Mutating an antibody Fv against PokP3

The starting design is an antibody Fv whose heavy chain (HC) and light chain (LC) sit against a helical face of PokP3 and the loops beside it. Every structure here is computed, and every change in binding is a prediction rather than a measurement.

Target: MPELTMGELTRILRECAGEGEGVAHDGEFADTLFTDLGYDSLAVLETASRLKRDYGVELTDDEVVDVGTPARLLELARRQIAARS

Starting design: VH: QVQLVESGGGVVQPGRSLRLSCAASGFTFSDYYMHWVRQAPGKGLEWVAIISYDGDLKYYADSVKGRFTISRDNSKNTLHLQMNSLRAEDTAIYYCARDTRSRVRGSSQSAMDVWGQGTTVTVSS VL: QSVLTQPPSVSEAPRQRVTISCSGSSSKIRFSNINWYQQFPGKAPKLLIYYADKRASGVSDRFSGSKSGTSASLAISGLQSEDEAYYYCAALDLSLPVIVFGGGTKLTVL

In silico complex, binder last:
Amino acid sequence: MPELTMGELTRILRECAGEGEGVAHDGEFADTLFTDLGYDSLAVLETASRLKRDYGVELTDDEVVDVGTPARLLELARRQIAARS
Amino acid sequence: QVQLVESGGGVVQPGRSLRLSCAASGFTFSDYYMHWVRQAPGKGLEWVAIISYDGDLKYYADSVKGRFTISRDNSKNTLHLQMNSLRAEDTAIYYCARDTRSRVRGSSQSAMDVWGQGTTVTVSS
Amino acid sequence: QSVLTQPPSVSEAPRQRVTISCSGSSSKIRFSNINWYQQFPGKAPKLLIYYADKRASGVSDRFSGSKSGTSASLAISGLQSEDEAYYYCAALDLSLPVIVFGGGTKLTVL
Repeated sequence: MPELTMGELTRILRECAGEGEGVAHDGEFADTLFTDLGYDSLAVLETASRLKRDYGVELTDDEVVDVGTPARLLELARRQIAARS
Repeated sequence: QVQLVESGGGVVQPGRSLRLSCAASGFTFSDYYMHWVRQAPGKGLEWVAIISYDGDLKYYADSVKGRFTISRDNSKNTLHLQMNSLRAEDTAIYYCARDTRSRVRGSSQSAMDVWGQGTTVTVSS
Repeated sequence: QSVLTQPPSVSEAPRQRVTISCSGSSSKIRFSNINWYQQFPGKAPKLLIYYADKRASGVSDRFSGSKSGTSASLAISGLQSEDEAYYYCAALDLSLPVIVFGGGTKLTVL
């Protein structure tokens, strides 16, 4: 199982929900709202379901939909992975 | 031909249970998210529930949460809605619908591109 | 409760153009995600327009969709008596995985 990086999270997101139809803000993809990238709540929830399956990450639906950005999702997921080790 | 056929509707008393089924044909059922949508007599459409292609994700309208359970049997190409503790306001035509969201080609958005003809549920005393 | 608002009815003469609006005040609706459904009395709904402006398979080019940041619209040109139906907009809520339908619009061809 590879280390969970922004690159790996982006790959999982694309596999679950395809390429977003939105445009990143001035700045990085990681800090752009999922909604501005063109992803709906189910796209993000499916990504989180994959993280549960592949990394054992247990996020509630409320936690997932409230993260807003890929950076925040990655932070929450990595925190849980670190807590298990 | 892509087709969805609902069954299991009927007349029941308040507080009772009913199980709806939806038989899918003409497409790879296990690739698609599925919905239940209902319509009370003379009223608009009301979304009821969604289930992911493998059944791992299930979400419900607040009006049915805790009382209704969506499920699927991919080996039999069937979608189900278990309706417990039925109330008069659950009286409606119930439709199953296929979402455009597919496991083969990821999708960032939802639309309901195939609908059944519906099955009628009447809850009355 | 729908957070998507549609006029309850619209009417227009044959061969004219009519527009049906779908609006919401909630930041929880993305109008690029709006879908439009047609429903004749006693029949199942039928997808007309998905993702705001894409026509579903087999749908006449007389039907078109458009969007802004605060609303979406369905336009029907060359109005025919066969277009008399109810029209619903719908979207997935951005913060919860629930579908929201508008209240529906009855189209009458005068």

Numbering is sequential along each chain. Binder residues are marked HC or LC, and unmarked residues belong to the target.

HC Tyr33 in CDR-H1 and HC Tyr53 in CDR-H2 hydrogen-bond to Glu46. Also in CDR-H2, HC Asp56 pairs with Arg53, and HC Tyr59 covers Leu42 and Leu45 while bonding to Asp61. CDR-H3 supplies HC Arg101, which pairs with Asp40, and runs past Ala17, Gly38 and Tyr39. CDR-L3 lies over Asp40, Ser41, Leu42 and Leu45. Each step is compared with the reference, the best design so far.

Q: Step 1 makes HC V104G in CDR-H3 and LC S95N in CDR-L3. The valine has no lasting target contact, and the serine grazes Ser41 and Val65. What happens?

A: Predicted affinity is higher, and this becomes the reference. Neither new residue adds a contact, and HC Ser108 loses its backbone bonds to Ala17 and Asp40, so the contacts do not explain the gain.

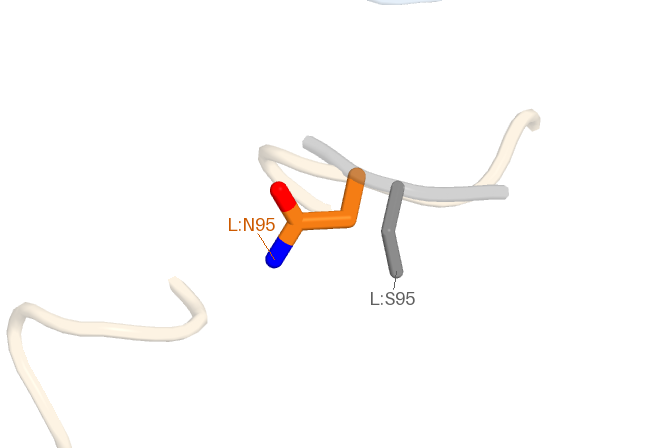
LC S95N, with no target residue near enough to draw; close-ups show old side chains in gray, new ones in orange and target residues in blue. Throughout, dashed lines are the polar contacts of just the one model drawn; a bond that most other predictions lack is treated as absent in the text.

Q: Step 2 tries HC R101P and G106Y. The arginine forms a salt bridge with Asp40 and rests on Leu42, while the glycine skims Glu15 through Gly18. How does the design fare?

A: It comes out far behind in the prediction. Neither replacement holds a contact, the pose shifts, and HC Tyr53 leaves Glu46. Losing the charge opposite Asp40 is a likely cost, though both mutations could also reshape CDR-H3.

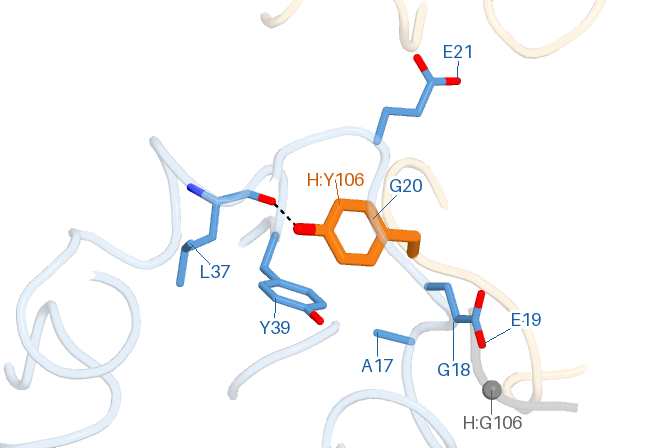
HC G106Y near target Ala17 to Glu21, with the old binder laid onto the new pose.

Q: Step 3 brings HC Q109H and LC L96T. The glutamine brushes Asp40, and the leucine's backbone bonds to Ser41. Does the prediction move?

A: Predicted affinity is essentially unchanged, and the reference stays. Both replacements keep the old contacts, as might be expected when one is marginal and the other is made by the backbone.

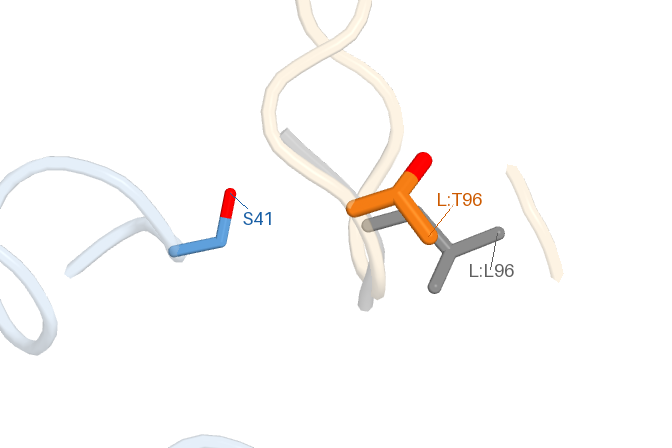
LC L96T beside target Ser41.

Q: Step 4 combines HC Y53R, HC S108H and LC D93S. The tyrosine bonds to and lies against Glu46, the serine contacts Gly38 and Tyr39, and the aspartate grazes Ser41. What follows?

A: Predicted affinity is lower. HC Arg53 forms a salt bridge with Glu46, and HC His108 spreads over Ala17 to Gly20, but CDR-L3 loses contacts with Thr35 and Ser41. The new interactions may not repay these losses and that of the tyrosine's packing.

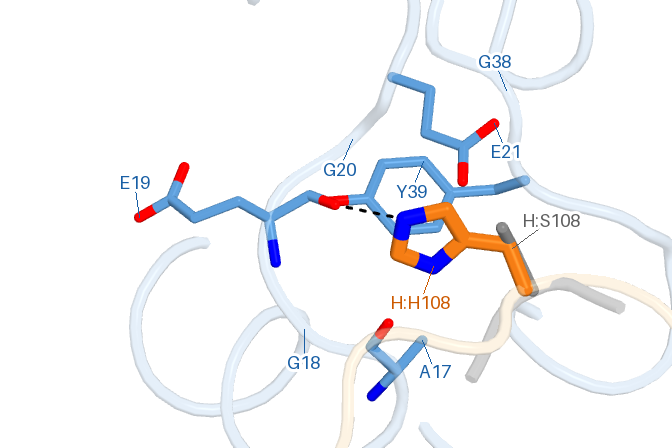
HC S108H with target Ala17 to Glu21, Gly38 and Tyr39.

Q: Step 5 makes HC D56H, S107G and S108G. The aspartate pairs with Arg53, HC Ser107 bonds backbone to backbone with Ala17, and HC Ser108 contacts Gly38 and Tyr39. What is the result?

A: The design comes out ahead in the prediction and becomes the reference. HC His56 rests against Arg53. HC Gly107 makes backbone bonds to Ala17 and Asp40, and HC Gly104 now makes them to Glu15 and Cys16. Glycine's small size and flexibility may let CDR-H3 lie closer to the target, though no single mutation can be credited.

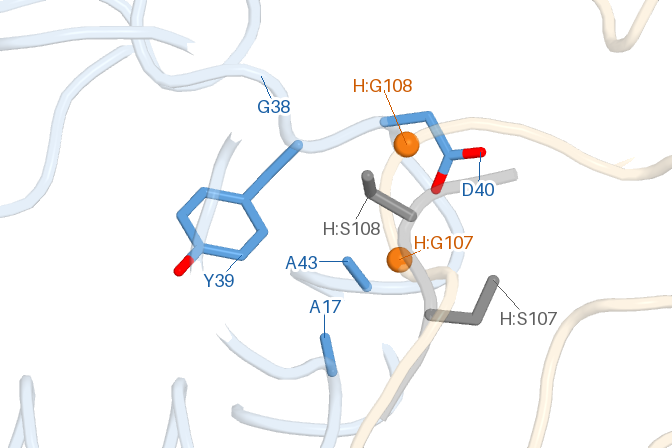
HC S107G and S108G near target Ala17, Gly38, Tyr39 and Asp40.

Q: Step 6 tests HC G108W with LC L92I and L96G. The glycine skims Gly38 to Asp40, LC Leu92 sits on Asp40 and Leu42, and LC Leu96 grazes Ser41. How does it compare?

A: It falls behind in the prediction, leaving the reference in place. The tryptophan lies on Glu21 and Gly38, and the mutated LC positions keep their contacts. The contacts offer no clear cause, though a bulky residue may restrict the loop.

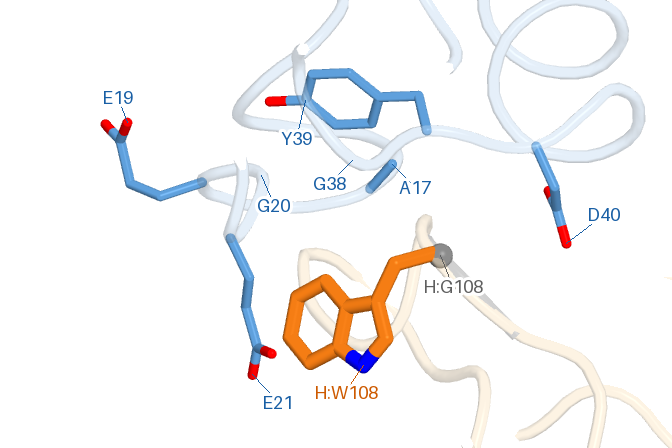
HC G108W near target Glu21, Gly38 and Tyr39.

Q: Step 7 changes CDR-H2 with HC Y53Q and D54I. The tyrosine engages Glu46, and in this reference the aspartate pairs with Arg53. What does the prediction say?

A: Predicted affinity is much lower. The glutamine scarcely reaches Glu46, the isoleucine holds no contact, and HC His56 turns from Arg53 to Glu46. Losing ring packing and a complementary charge together probably loosens the hold on this helix.

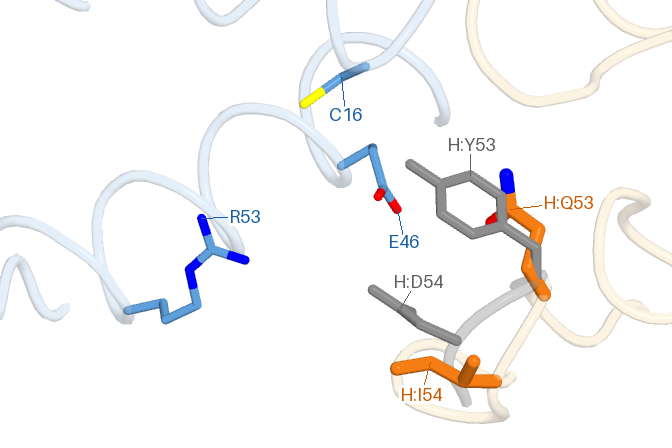
HC Y53Q and D54I with target Cys16, Glu46 and Arg53.

Q: Step 8 makes HC R105M and G108K. The arginine lightly touches Cys16 to Gly18, and the glycine does the same at Gly38 to Asp40. Which way does it go?

A: Predicted affinity is lower. The methionine finds no partner, while the lysine bonds to the Glu19 backbone and lies along Glu21, Gly38 and Tyr39. Backbone bonds to Glu15, Cys16 and Ala17 disappear, which suggests they are worth more than the added side-chain contact.

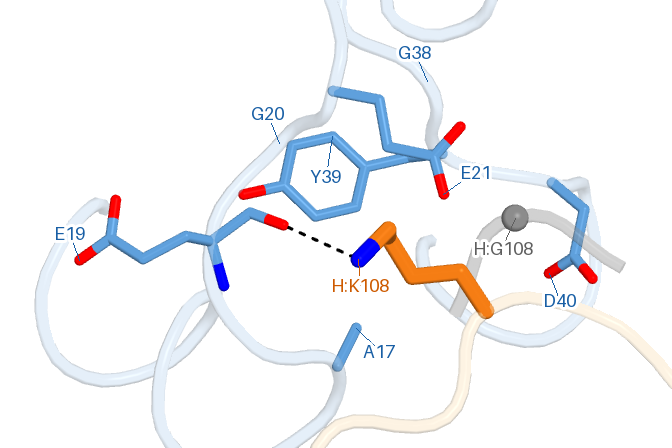
HC G108K near target Glu19, Glu21, Gly38 and Tyr39.

Q: Step 9 tries HC L57F and Y59R. The leucine sits on Leu45 and Glu46, and the tyrosine covers Leu42 and Leu45 and bonds to Asp61. What is the effect?

A: This design ends up far behind in the prediction. The phenylalanine extends to Leu42 and the arginine pairs with Asp61, but the tyrosine's packing is gone and HC Tyr53 loses Glu46. A salt bridge is probably a poor substitute for a ring serving both the leucines and the aspartate.

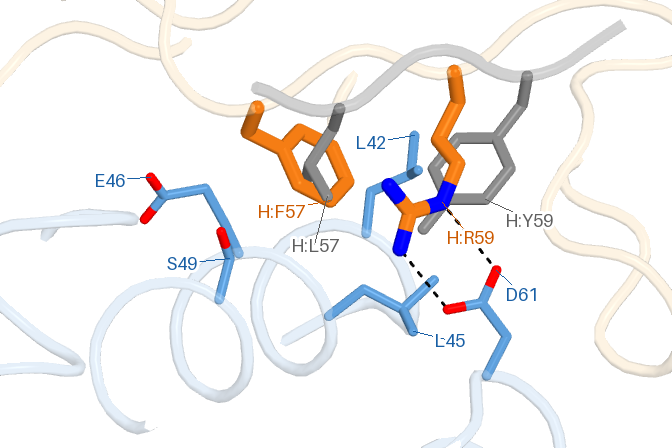
HC L57F and Y59R with target Leu42, Leu45, Glu46 and Asp61.

Q: Step 10 combines HC I50M, HC R101M and LC P97F. The CDR-H2 isoleucine grazes Leu42, the arginine engages Asp40 and Leu42, and the proline rests on Leu42 and Leu45. What results?

A: Predicted affinity is far lower. Both methionines contact Leu42, but the salt bridge to Asp40 is lost and the phenylalanine lies over Asp61, Asp62 and Val65 instead of the leucines. Nonpolar groups seem ill suited to the acidic borders of this patch.

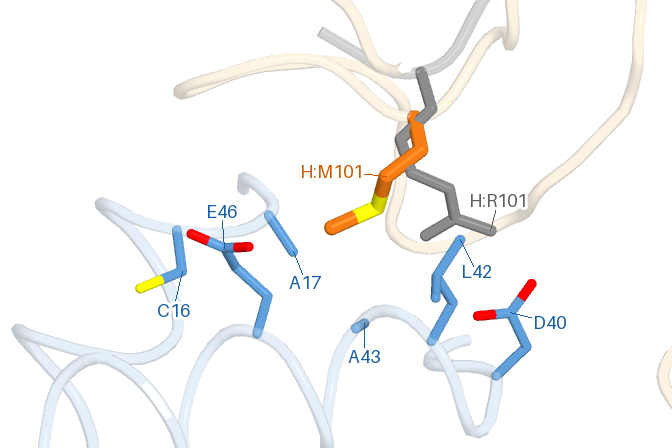
HC R101M near target Ala17, Asp40, Leu42, Ala43 and Glu46.

Q: Step 11 makes HC Y53N and G106L. The tyrosine bonds to and rests on Glu46, and the glycine brushes Ala17. How does the pair do?

A: The prediction puts it far behind. Neither new residue keeps a contact, and HC Gly104 loses its bonds to Glu15 and Cys16. Asparagine is probably too short to replace the tyrosine, and leucine may disturb CDR-H3.

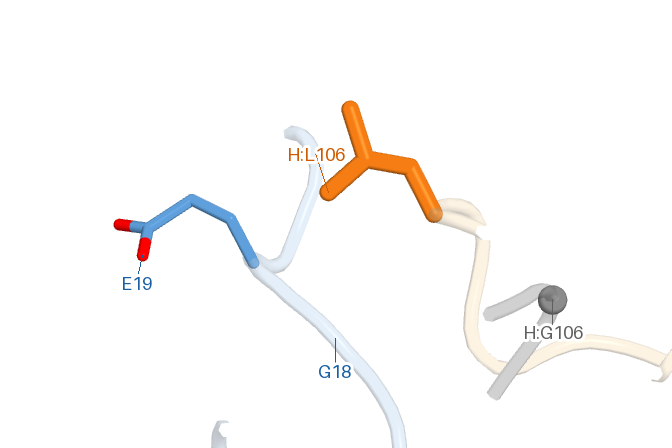
HC G106L near target Gly18 and Glu19, with the old binder laid onto the new pose.

Q: Step 12 introduces HC L57R, HC Y59R and LC D93H. The leucine contacts Leu45 and Glu46, the tyrosine spans Leu42, Leu45 and Asp61, and the aspartate grazes Ser41. What happens?

A: Predicted affinity is much lower, and the binder's placement is too uncertain to read contacts from. Putting two charged side chains over the target's leucines is a plausible cause.

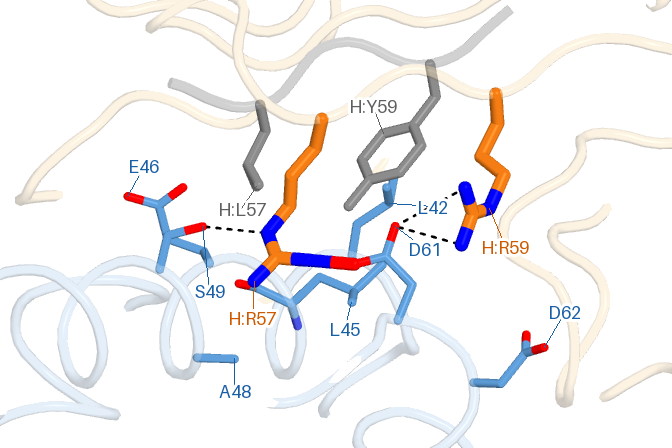
HC L57R and Y59R near target Leu42, Leu45, Glu46 and Asp61.

Q: Step 13 makes HC Y33V, D54R and R101A. The old residues engage Glu46, Arg53 and Asp40, respectively, and the arginine also touches Leu42. Where does the design land?

A: It lands far behind in the prediction, with no reliable pose. A likely reading is that these charged target residues lose their partners, while Arg53 may now face a like charge.

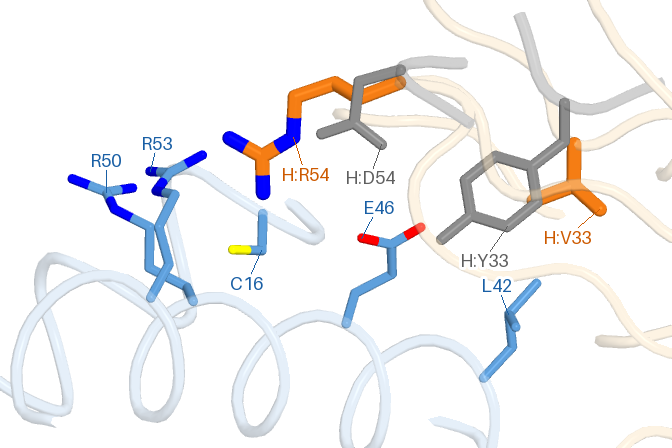
HC Y33V and D54R near target Leu42, Glu46, Arg50 and Arg53.

Q: Step 14 tries HC G107R and S110V. The glycine makes backbone bonds to Ala17 and Asp40, and the serine skims Asp40 and Leu42. What is the outcome?

A: Predicted affinity is lower. The arginine keeps the Ala17 bond, pairs with Glu21 and lies on Tyr39, while the valine only grazes Leu42. Backbone bonds to Asp40, Glu15 and Cys16 are lost, so the long side chain may come at the expense of the loop's fit.

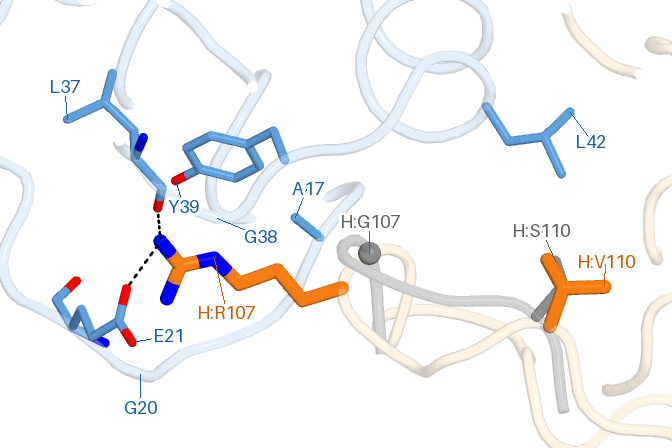
HC G107R and S110V with target Ala17, Glu21, Tyr39 and Leu42.

Q: Step 15 makes HC R101V and S102T. The arginine pairs with Asp40 and rests on Leu42, and the serine brushes Cys16. How does this compare?

A: It trails far behind in the prediction. Neither replacement holds the target, and HC Gly104 lets go of Glu15 and Cys16. Valine has neither arginine's reach nor its charge, and the lost salt bridge is common to every replacement tried here.

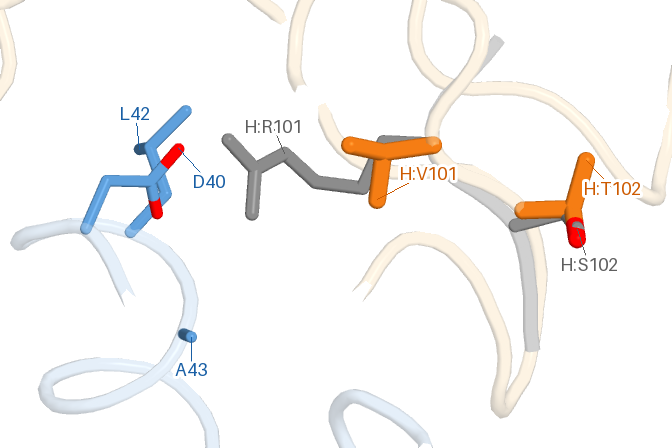
HC R101V and S102T near target Asp40, Leu42 and Ala43.

Q: Step 16 turns to CDR-L1 with LC I29G and S32G. Neither old residue has a lasting contact with the target. What does it do?

A: Predicted affinity is higher, and this becomes the reference. The glycines also stay clear of the target. LC Leu94 gains a backbone bond to Ser41, while LC Leu92 and LC Pro97 come off Leu42. The effect may be indirect, through CDR-L3, but the contacts do not settle it.

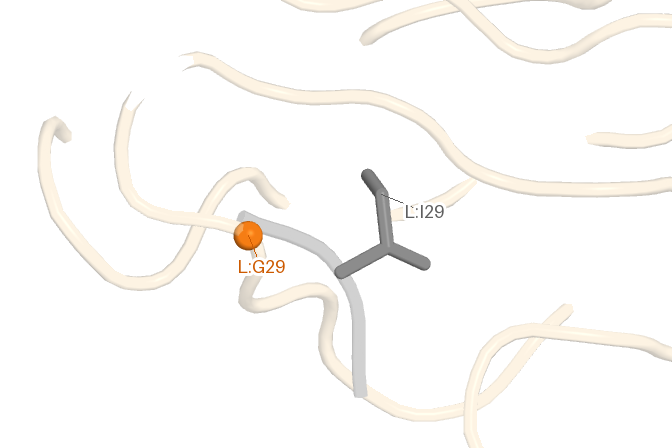
LC I29G, with the old binder laid onto the new pose and no target residue near enough to draw.

Q: Step 17 combines HC G104P, HC G108L and LC P97T. HC Gly104 bonds to the Glu15 and Cys16 backbone, HC Gly108 skims Gly38 to Asp40, and the proline rests on Leu45. What follows?

A: Predicted affinity is far lower. The leucine gains backbone bonds to Ala17 and Asp40, and the threonine touches Leu42 and Leu45. However, HC Pro104 only grazes Glu15, HC Tyr33 loses its packing and HC Asp54 loses Arg53. Proline is rigid and has no backbone NH, which may contribute.

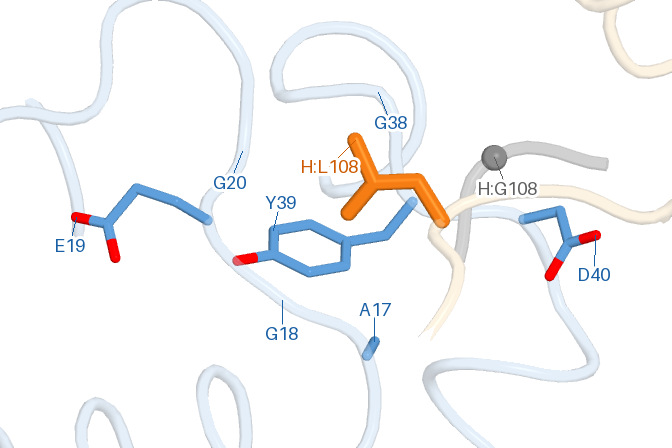
HC G108L near target Ala17, Glu19, Gly20, Tyr39 and Asp40.

Q: Step 18 makes HC G104W, HC R105F and LC L94Y. The glycine bonds to Glu15 and Cys16, the arginine brushes Cys16 to Gly18, and the leucine rests on Asp40 with a backbone bond to Ser41. How does it fare?

A: The design comes out far behind in the prediction. The tryptophan scarcely meets Glu15, the phenylalanine holds no contact, and the tyrosine reaches Thr35 but gives up the Ser41 bond. HC Tyr33 and HC Tyr53 also lose packing. Large rings probably hinder the close backbone approach these loops make.

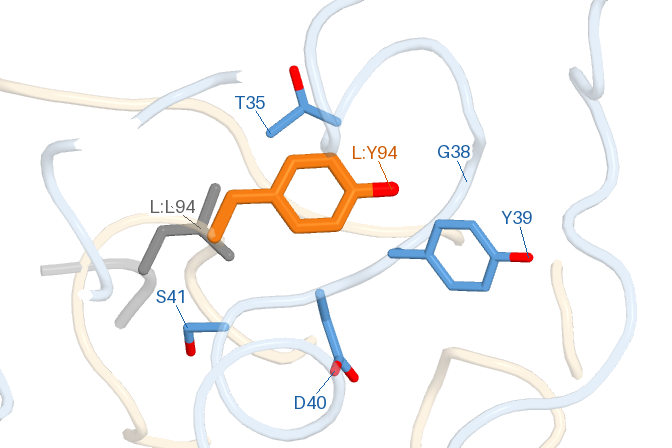
LC L94Y with target Thr35, Asp40 and Ser41.

The best design overall is that of step 16, which comes out far ahead of the start in the prediction and has a confidently modelled interface. It carries HC D56H, V104G, S107G and S108G, with LC I29G, S32G and S95N.

Final design: VH: QVQLVESGGGVVQPGRSLRLSCAASGFTFSDYYMHWVRQAPGKGLEWVAIISYDGHLKYYADSVKGRFTISRDNSKNTLHLQMNSLRAEDTAIYYCARDTRSRGRGGGQSAMDVWGQGTTVTVSS VL: QSVLTQPPSVSEAPRQRVTISCSGSSSKGRFGNINWYQQFPGKAPKLLIYYADKRASGVSDRFSGSKSGTSASLAISGLQSEDEAYYYCAALDLNLPVIVFGGGTKLTVL

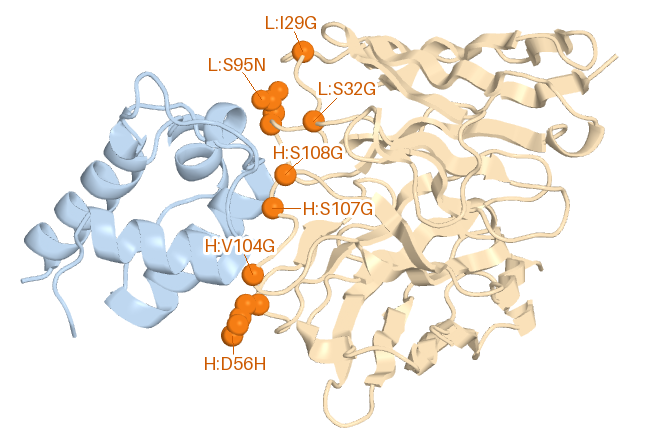
The final complex, with the target in pale blue, the binder in pale orange and side chains that differ from the start as orange spheres.

Mutations always came in groups, so lessons about single positions are inferences. On the target's helical face, the predictions favor tyrosines at HC 33 and 53 against Glu46, and at HC 59 between Leu42 and Asp61, where a ring can both pack and hydrogen-bond. They favor arginine at HC 101 opposite Asp40, and aspartate at HC 54 opposite Arg53, with histidine at HC 56 alongside. Moderate nonpolar residues, namely HC Leu57, LC Leu92, LC Leu94 and LC Pro97, complete the surface from Asp40 to Ser49.

Around Glu15 to Ala17 and Gly38 to Asp40, the predictions favor backbone hydrogen bonds from a glycine-rich CDR-H3, with glycine at HC 104 and 107 and room left at HC 106 and 108. They disfavor adding bulk to that loop, removing the charges that face Asp40 and Arg53, and trading the tyrosines for shorter or charged side chains, even when the trade creates a new salt bridge.